# Substitutions in a nanobody designed against a YolD-like protein

The target is a YolD-like family protein from Paenibacillus.

Target sequence: MKQESRPREKPILDQKEWDIIDLSLYHSMEDHAPVTLTLWDPFVDRKAKGIVMQVDRQLKRIKLRWSEDDWDWIDMNEIIALSN

Starting nanobody (numbered sequentially, not by an antibody scheme): QVQLQESGGGLVQAGGSLRLSCAASGRTSSINAMGWFRQAPGKEREFVATISLSDGSTYYTDSVKGRFTISRDNAKNTVYLQMNSLKPDDTAVYYCAATKDELDDYQYASLYQYWGQGTQVTVSS

Here is the predicted structure of the unmutated complex.
């Protein structure tokens, strides 16, 4: 049923939107609280659920723990929204 | 972090069968979907099949429905693509792909985090 859509453009987040995301990342890390990241993709959003273990501002990535022994680095530039 | 290793490719006559395997290793416990894409020379990589590892649902591109079956072996972190009634148009490099993301759609290559090196399938007339 799918017709390939044209690629959509990445949303440009303003500073307030970034501040909210940054605060939520920090709270997840501090409280070990799960978050769901909405990650940008040219066609459809991706959802990554886990706990933020580290924010590396030099390399612009976060360490997301999916489960007890399973984690990955996620590029902060891919994050377009965050929810609990 | 996750390594995917395909196997089972080769040369086969039209009408024949092959079974591809993809073994996942590394930090694999949170993989939510694994599947197959293929790329013929001069063409874009196209979706073939995906299996959801959370509920076992399977998804196929139209040109392979009824001929290809994707399945999994949870004990080995392995997925399989059984390819029957092969046609010359199935000739391609087949890539295993996986993601830990939750997806509502499986057909776009950009949705997958991890990729194998590919295995060649050649179907002769």
């Amino acid at each position: 049923m799918k017709q390939e859509s044209r690629p959509r453009e990445k949303p440009i987040l303003d500073q307030k939107e970034w501040d909210i995301i940054d605060l939520s990342l920090y709270h997840s890390m501090e409280d070990h609280a799960p978050v769901t990241l909405t990650l940008w993709d040219p066609f459809v959003d991706r959802k990554a659920k886990g706990i933020v273990m580290q924010v590396d501002r030099q390399l612009k990535r976060i360490k997301l723990r999916w489960s007890e022994d399973d984690w990955d680095w996620i590029d902060m530039n891919e994050i377009i929204a965050l929810s609990n | 972090q996750v390594q995917l290793q395909e196997s089972g490719g080769g040369l086969v006559q039209a009408g024949g069968s092959l079974r591809l395997s993809c073994a996942a290793s590394g930090r694999t416990s949170s993989i939510n979907a694994m599947g197959w894409f293929r790329q013929a020379p001069g063409k874009e990589r196209e979706f073939v099949a995906t299996i959801s590892l959370s509920d076992g649902s399977t998804y196929y591109t139209d040109s392979v429905k009824g001929r290809f079956t994707i399945s999994r072996d949870n004990a080995k972190n392995t997925v399989y693509l059984q390819m029957n009634s092969l046609k010359p148009d199935d000739t391609a490099v087949y890539y295993c792909a996986a993601t830990k993301d939750e997806l509502d759609d499986y057909q776009y290559a950009s949705l997958y985090q991890y990729w194998g090196q590919g295995t060649q399938v050649t179907v002769s007339s």

Nothing here has been assayed: all structures and effects on binding are model predictions.

## CDR1 and accompanying CDR3 positions

Assuming the binder acquires R27I, its complex with the target is predicted to be less stable. In CDR1, R27 lies against target D70 and W71 and hydrogen-bonds to the W71 backbone. Isoleucine, shorter and nonpolar, reaches only D70, and binder S29 and S30 also lose contacts with that aspartate. The cost may therefore involve the seating of the whole loop. The starting design remains the incumbent.

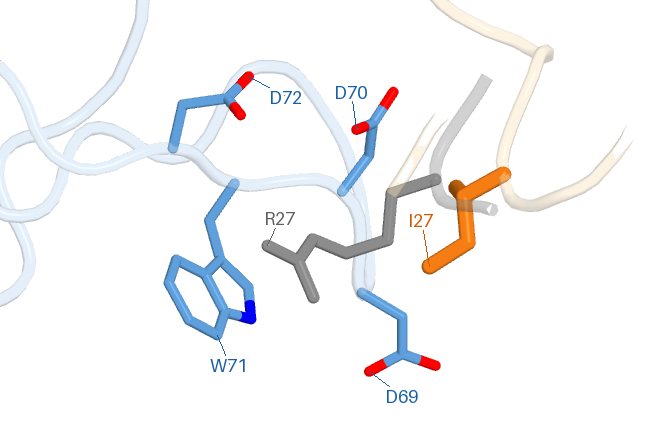
R27I near target D69, D70, W71 and D72, with the old side chain gray, the new one orange and target residues blue. The close-ups each come from a single predicted structure, whose polar contacts are dashed; only those that persist from model to model count as bonds in the text.

Checked in silico, R27K with T28Y and E102D looks like a downgrade. K27 forms a salt bridge with target D69 but gives up W71, while Y28 finds no lasting partner. In CDR3, D102 preserves the backbone hydrogen bond to target K47. Binder S29 and S30 again lose contacts, which may outweigh the new charge pair, and the set is dropped.

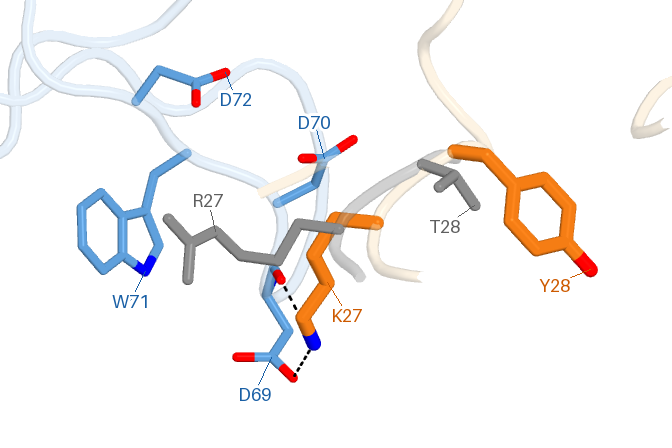
R27K and T28Y near target D69, D70, W71 and D72.

With R27N, K100W and Q113I included, the binder is expected to fall far short of the incumbent. The model cannot place it reliably, so the new contacts are unknown. In the incumbent, CDR3 residue K100 rests on target W66 and forms salt bridges with D70 and D72, whereas Q113 only grazes target R46. Tryptophan cannot supply that positive charge, a plausible liability, though no substitution is isolated.

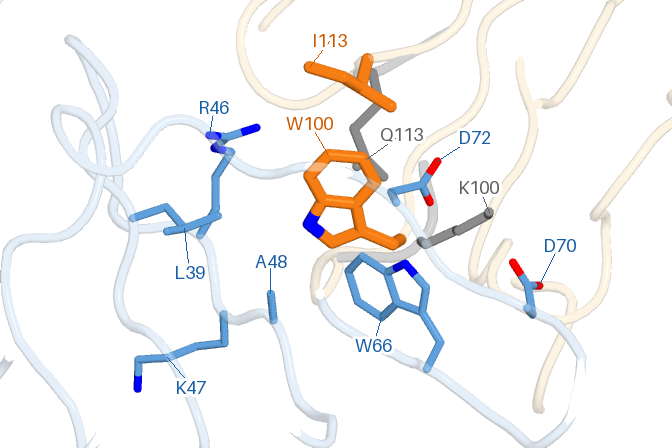
K100W and Q113I laid onto the earlier design's pose, near target L39, R46, W66, D70 and D72.

## CDR3 and nearby loops against the target's 39–48 segment

Predicted binding by the design carrying L103I and S110M trails the incumbent's by a wide margin, again without a dependable pose. Methionine removes the hydroxyl through which S110 hydrogen-bonds to target D41. L103 has no steady target contact at this stage, although a β-branched replacement could alter the shape of CDR3. Either explanation is tentative, and both substitutions are discarded.

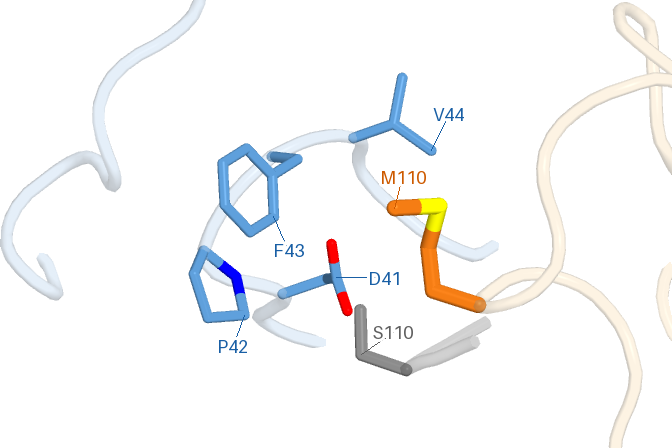
S110M near target D41, P42, F43 and V44.

If the binder takes on M34I and D104S, the modelled complex is more stable. Position 34, in CDR1, makes no steady target contact before or after. D104 has none either, but S104 just reaches target D45, and binder D105 gains a hydrogen bond to the D45 backbone despite their like charges. Removing a neighbouring negative charge may let CDR3 approach this aspartate. Both substitutions enter the incumbent.

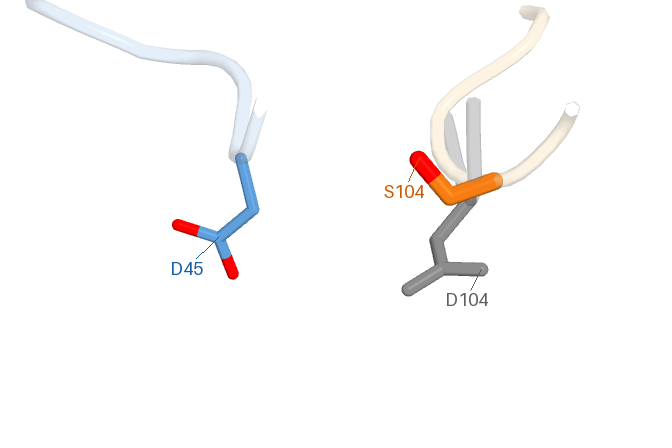
D104S beside target D45.

Evaluated computationally, S54I with D101F and S110H appears to be an upgrade. F101 trades the aspartate's salt bridge with target R46 for packing against L39, R46, A48 and W66, a largely nonpolar surface suited to an aromatic ring. H110 keeps the hydrogen bond to target D41, and I54, in CDR2, stays clear of the target. The pose shifts, bringing binder L103 onto R46 and moving binder R27 from W71 to D69. The ring is a likely contributor, but credit is shared, and all three are carried forward.

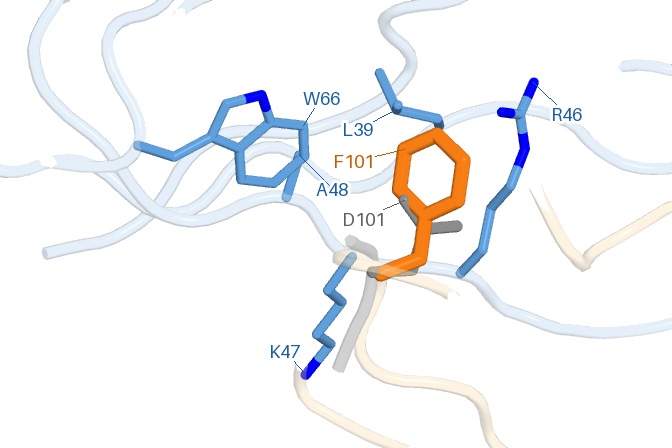
D101F near target L39, R46, K47, A48 and W66.

As long as F101L is included, the binder is predicted to underperform the incumbent. Leucine still touches target R46 and A48 but loses L39 and W66, and a regained hydrogen bond from binder Y114 to target D72 does not compensate. This single substitution suggests that the patch needs the ring's reach as well as its hydrophobicity. F101 stays.

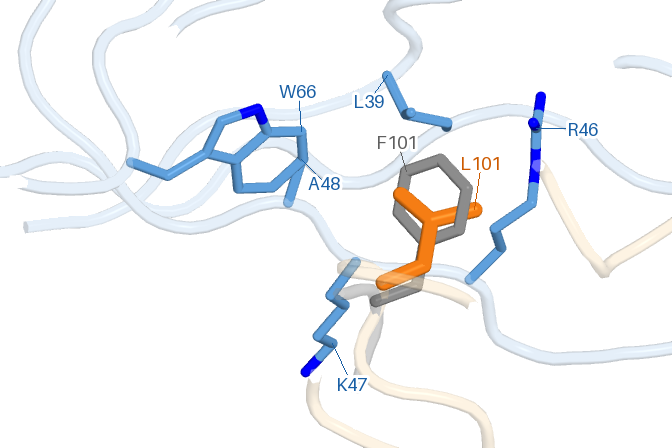
F101L near target L39, R46, K47, A48 and W66.

Computed binding with E102W and L103A resembles that of the incumbent. W102 retains the backbone hydrogen bond to target K47, which needs no particular side chain, and adds packing against that lysine. A103 loses the leucine's contact with target R46, and binder S104 loses its hydrogen bonds to D45. Gains and losses may cancel, and the incumbent is unchanged.

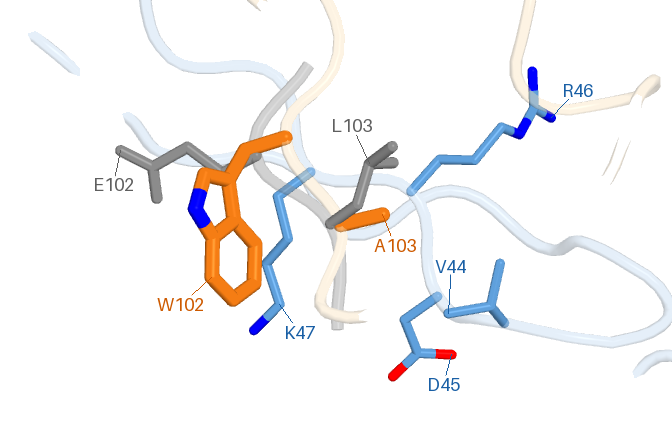
E102W and L103A near target V44, D45, R46 and K47.

## CDR2

Given S52N, the complex is predicted to be more stable. Neither serine nor asparagine holds a target contact from this CDR2 position. The bond from binder Y114 to target D72 returns, but it also appears in the previous two designs, so the contacts do not explain the gain. N52 joins the incumbent.

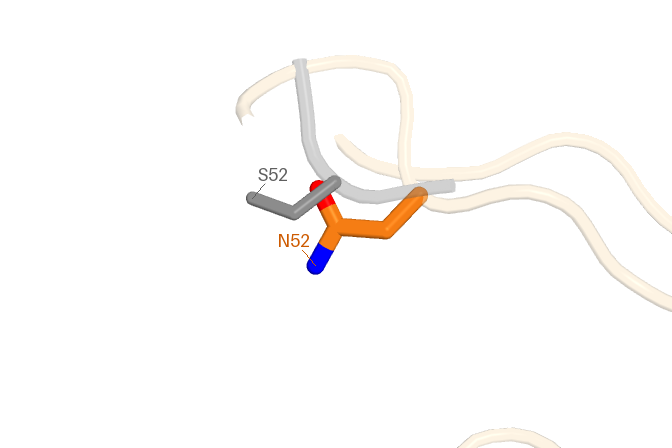
S52N, with no target residue close enough to be drawn.

## CDR3 and CDR1 across the binding face

Tested in silico, the pairing of E102Q and S104R looks like a step down. Q102 keeps the backbone bond to target K47 but lacks the charge for the salt bridge that E102 makes with K49 in this incumbent. S104 nestles against target D45 and hydrogen-bonds to its backbone, whereas R104 only brushes V44. Arginine could in principle pair with D45, but this close approach seems to suit a small residue. Neither substitution is kept.

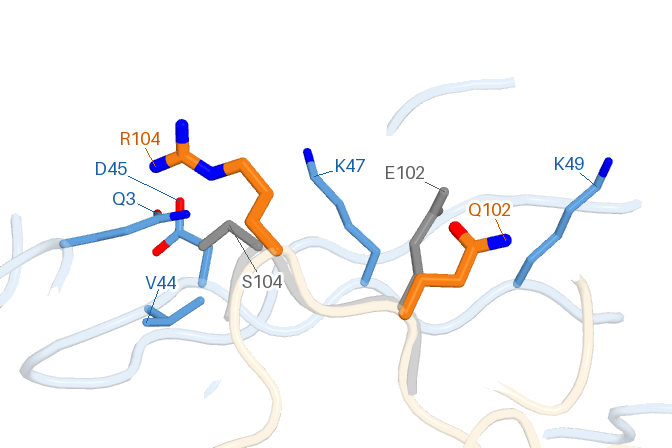
E102Q and S104R near target V44, D45, K47 and K49.

With R27G and Q107S in place, the binder is expected to outbind the incumbent. Glycine surrenders the arginine's contacts with target D69 and scarcely meets D70. In CDR3, S107 hydrogen-bonds to target K2, which glutamine only skimmed, and binder Y108 now lies against K2 too. The gain may come from this closer fit or from glycine's backbone freedom. Both are adopted, so arginine at 27 is evidently dispensable in this context.

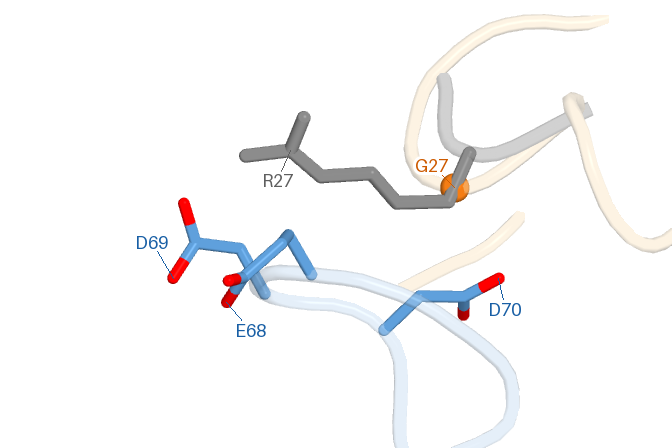
R27G near target E68, D69 and D70.

Modelled binding by the design with F101G, L103G and Y114E lags far behind the incumbent's, and no trustworthy pose emerges. The glycines remove the ring that covers target L39, R46, A48 and W66 and the leucine that meets V44 and R46, and they probably loosen CDR3. Glutamate replaces a hydrogen-bond donor to target D72 with a like charge. Any of these could contribute, and all are dropped.

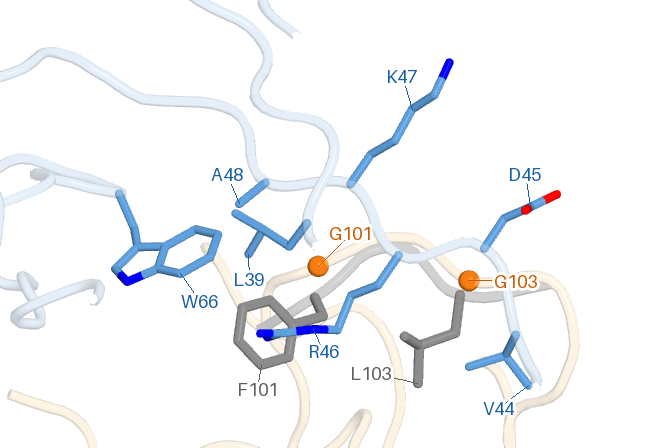
F101G and L103G near target L39, V44, R46, A48 and W66.

Supposing the binder acquires F101Y, Y108I and Q113N, the computed complex is much less stable. Y101 touches the same target residues as phenylalanine, and N113 loses only marginal contacts. I108 keeps target V44 but loses K2 and F43, while binder D105 and S107 also let go of K2. The contacts point toward position 108, although a cost from the new hydroxyl at 101 cannot be excluded. The incumbent stands.

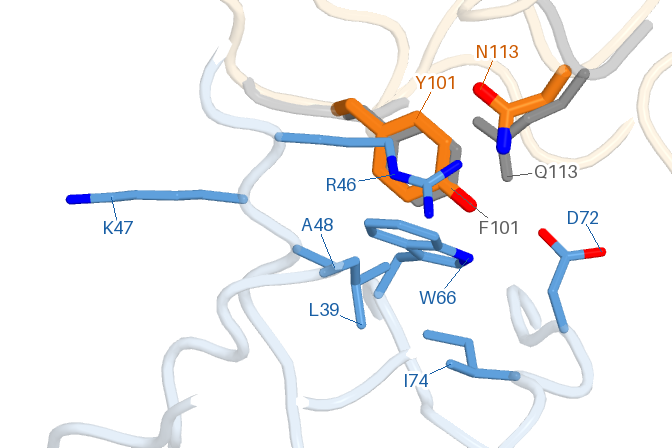
F101Y and Q113N near target L39, R46, A48, W66 and D72.

In silico, S104Y with L111Y looks like a severe downgrade. Y111 extends beyond the leucine's contact with target V44, touching R46 and hydrogen-bonding to D41. Y104, however, loses the serine's hold on target D45 and rests on V44 instead. Binder Y108 also leaves target F43, and S107 leaves K2. As with arginine, bulk at 104 may displace the loop, and the pair is not retained.

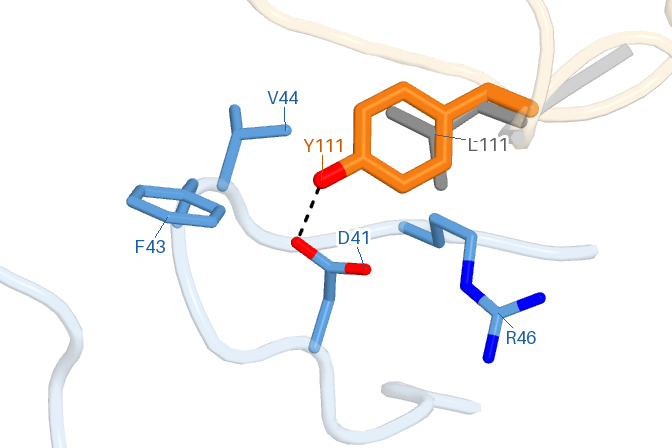
L111Y near target D41, F43, V44 and R46.

Provided Y108R, H110N and Y114D are included, the binder is predicted to track the incumbent closely. R108 still lies along target F43 and V44, though the binder's contacts with K2 lapse. N110 loses the hydrogen bond to target D41, and D114 the one to D72. New hydrogen bonds from binder Q1, S30 and Q113 to target D70, W66 and D72, respectively, may offset these losses. The incumbent is kept.

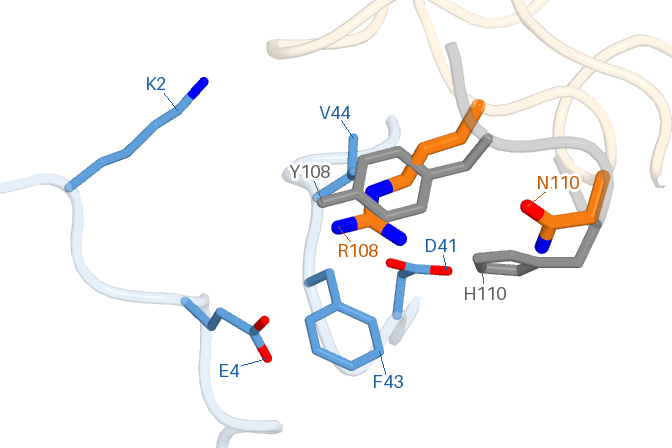
Y108R and H110N near target K2, D41, F43 and V44.

Predicted binding with S30Y and K100L falls well below the incumbent's. Both new side chains still touch target W66, but Y30 loses the serine's hydrogen bonds to S67 and D70, and L100 loses the salt bridges to D70 and D72. The bond from binder Y114 to D72 also disappears. Packing alone seems a poor replacement for polar partners on this acidic stretch, and both substitutions are set aside.

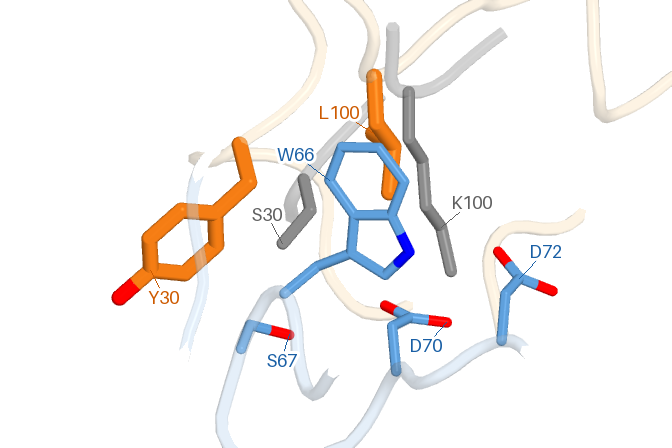
S30Y and K100L near target W66, S67, D70 and D72.

Should the binder revert through G27R and H110S, the complex is expected to be less stable. R27 regains target D70 and W71, and S110 still hydrogen-bonds to D41 but lacks the histidine's packing there. Binder S104 loses its contacts with target D45, which may cost more than CDR1 recovers. The two reversions cannot be separated, and neither is kept.

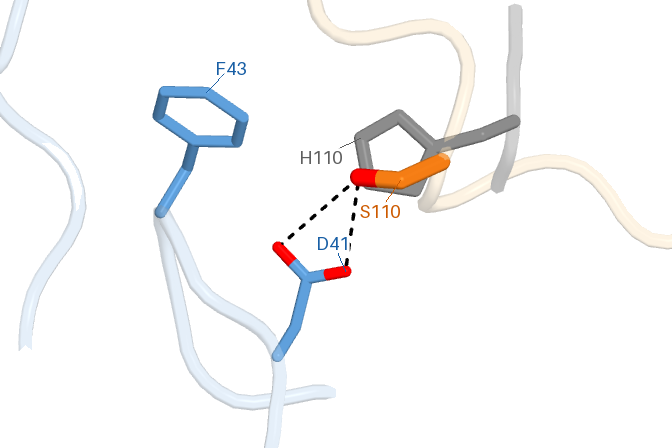
H110S near target D41 and F43.

## The whole interface

The best design carries R27G, M34I, S52N, S54I, D101F, D104S, Q107S and S110H. It has a confidently modelled interface and is predicted to bind far better than the starting nanobody.

Final sequence: QVQLQESGGGLVQAGGSLRLSCAASGGTSSINAIGWFRQAPGKEREFVATINLIDGSTYYTDSVKGRFTISRDNAKNTVYLQMNSLKPDDTAVYYCAATKFELSDYSYAHLYQYWGQGTQVTVSS

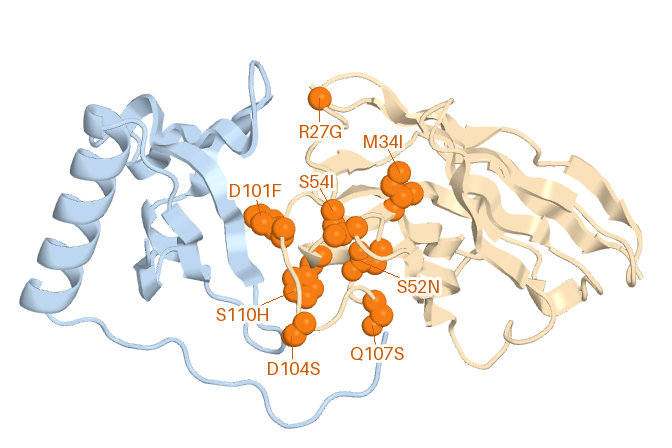
The final complex, with the target pale blue, the binder pale orange and side chains that differ from the start as orange spheres.

The predictions favor an interface carried mainly by CDR3. Binder position 101 is best served by phenylalanine spanning target L39, R46, A48 and W66, where leucine falls short. Beside it, the favored designs keep a positive K100 against target D70 and D72 and a small, hydrogen-bonding S30 against S67 and D70. Position 102 bonds to target K47 through its backbone and appears more permissive.

Along target residues 41–45, the predictions favor a small polar residue at binder 104 against D45, nonpolar contact from L103 and L111 on V44, a side chain at 108 long enough to reach F43, and histidine at 110 against D41. Binder D105 and S107 supply polar partners for target K2. Glycine at 27 and asparagine at 52 are favored despite little or no direct contact.

The changes to avoid are bulk at binder 30 or 104, an uncharged residue at 100, and loss of the ring at 101. Only the last is tested alone, so the others remain inferences from combined substitutions.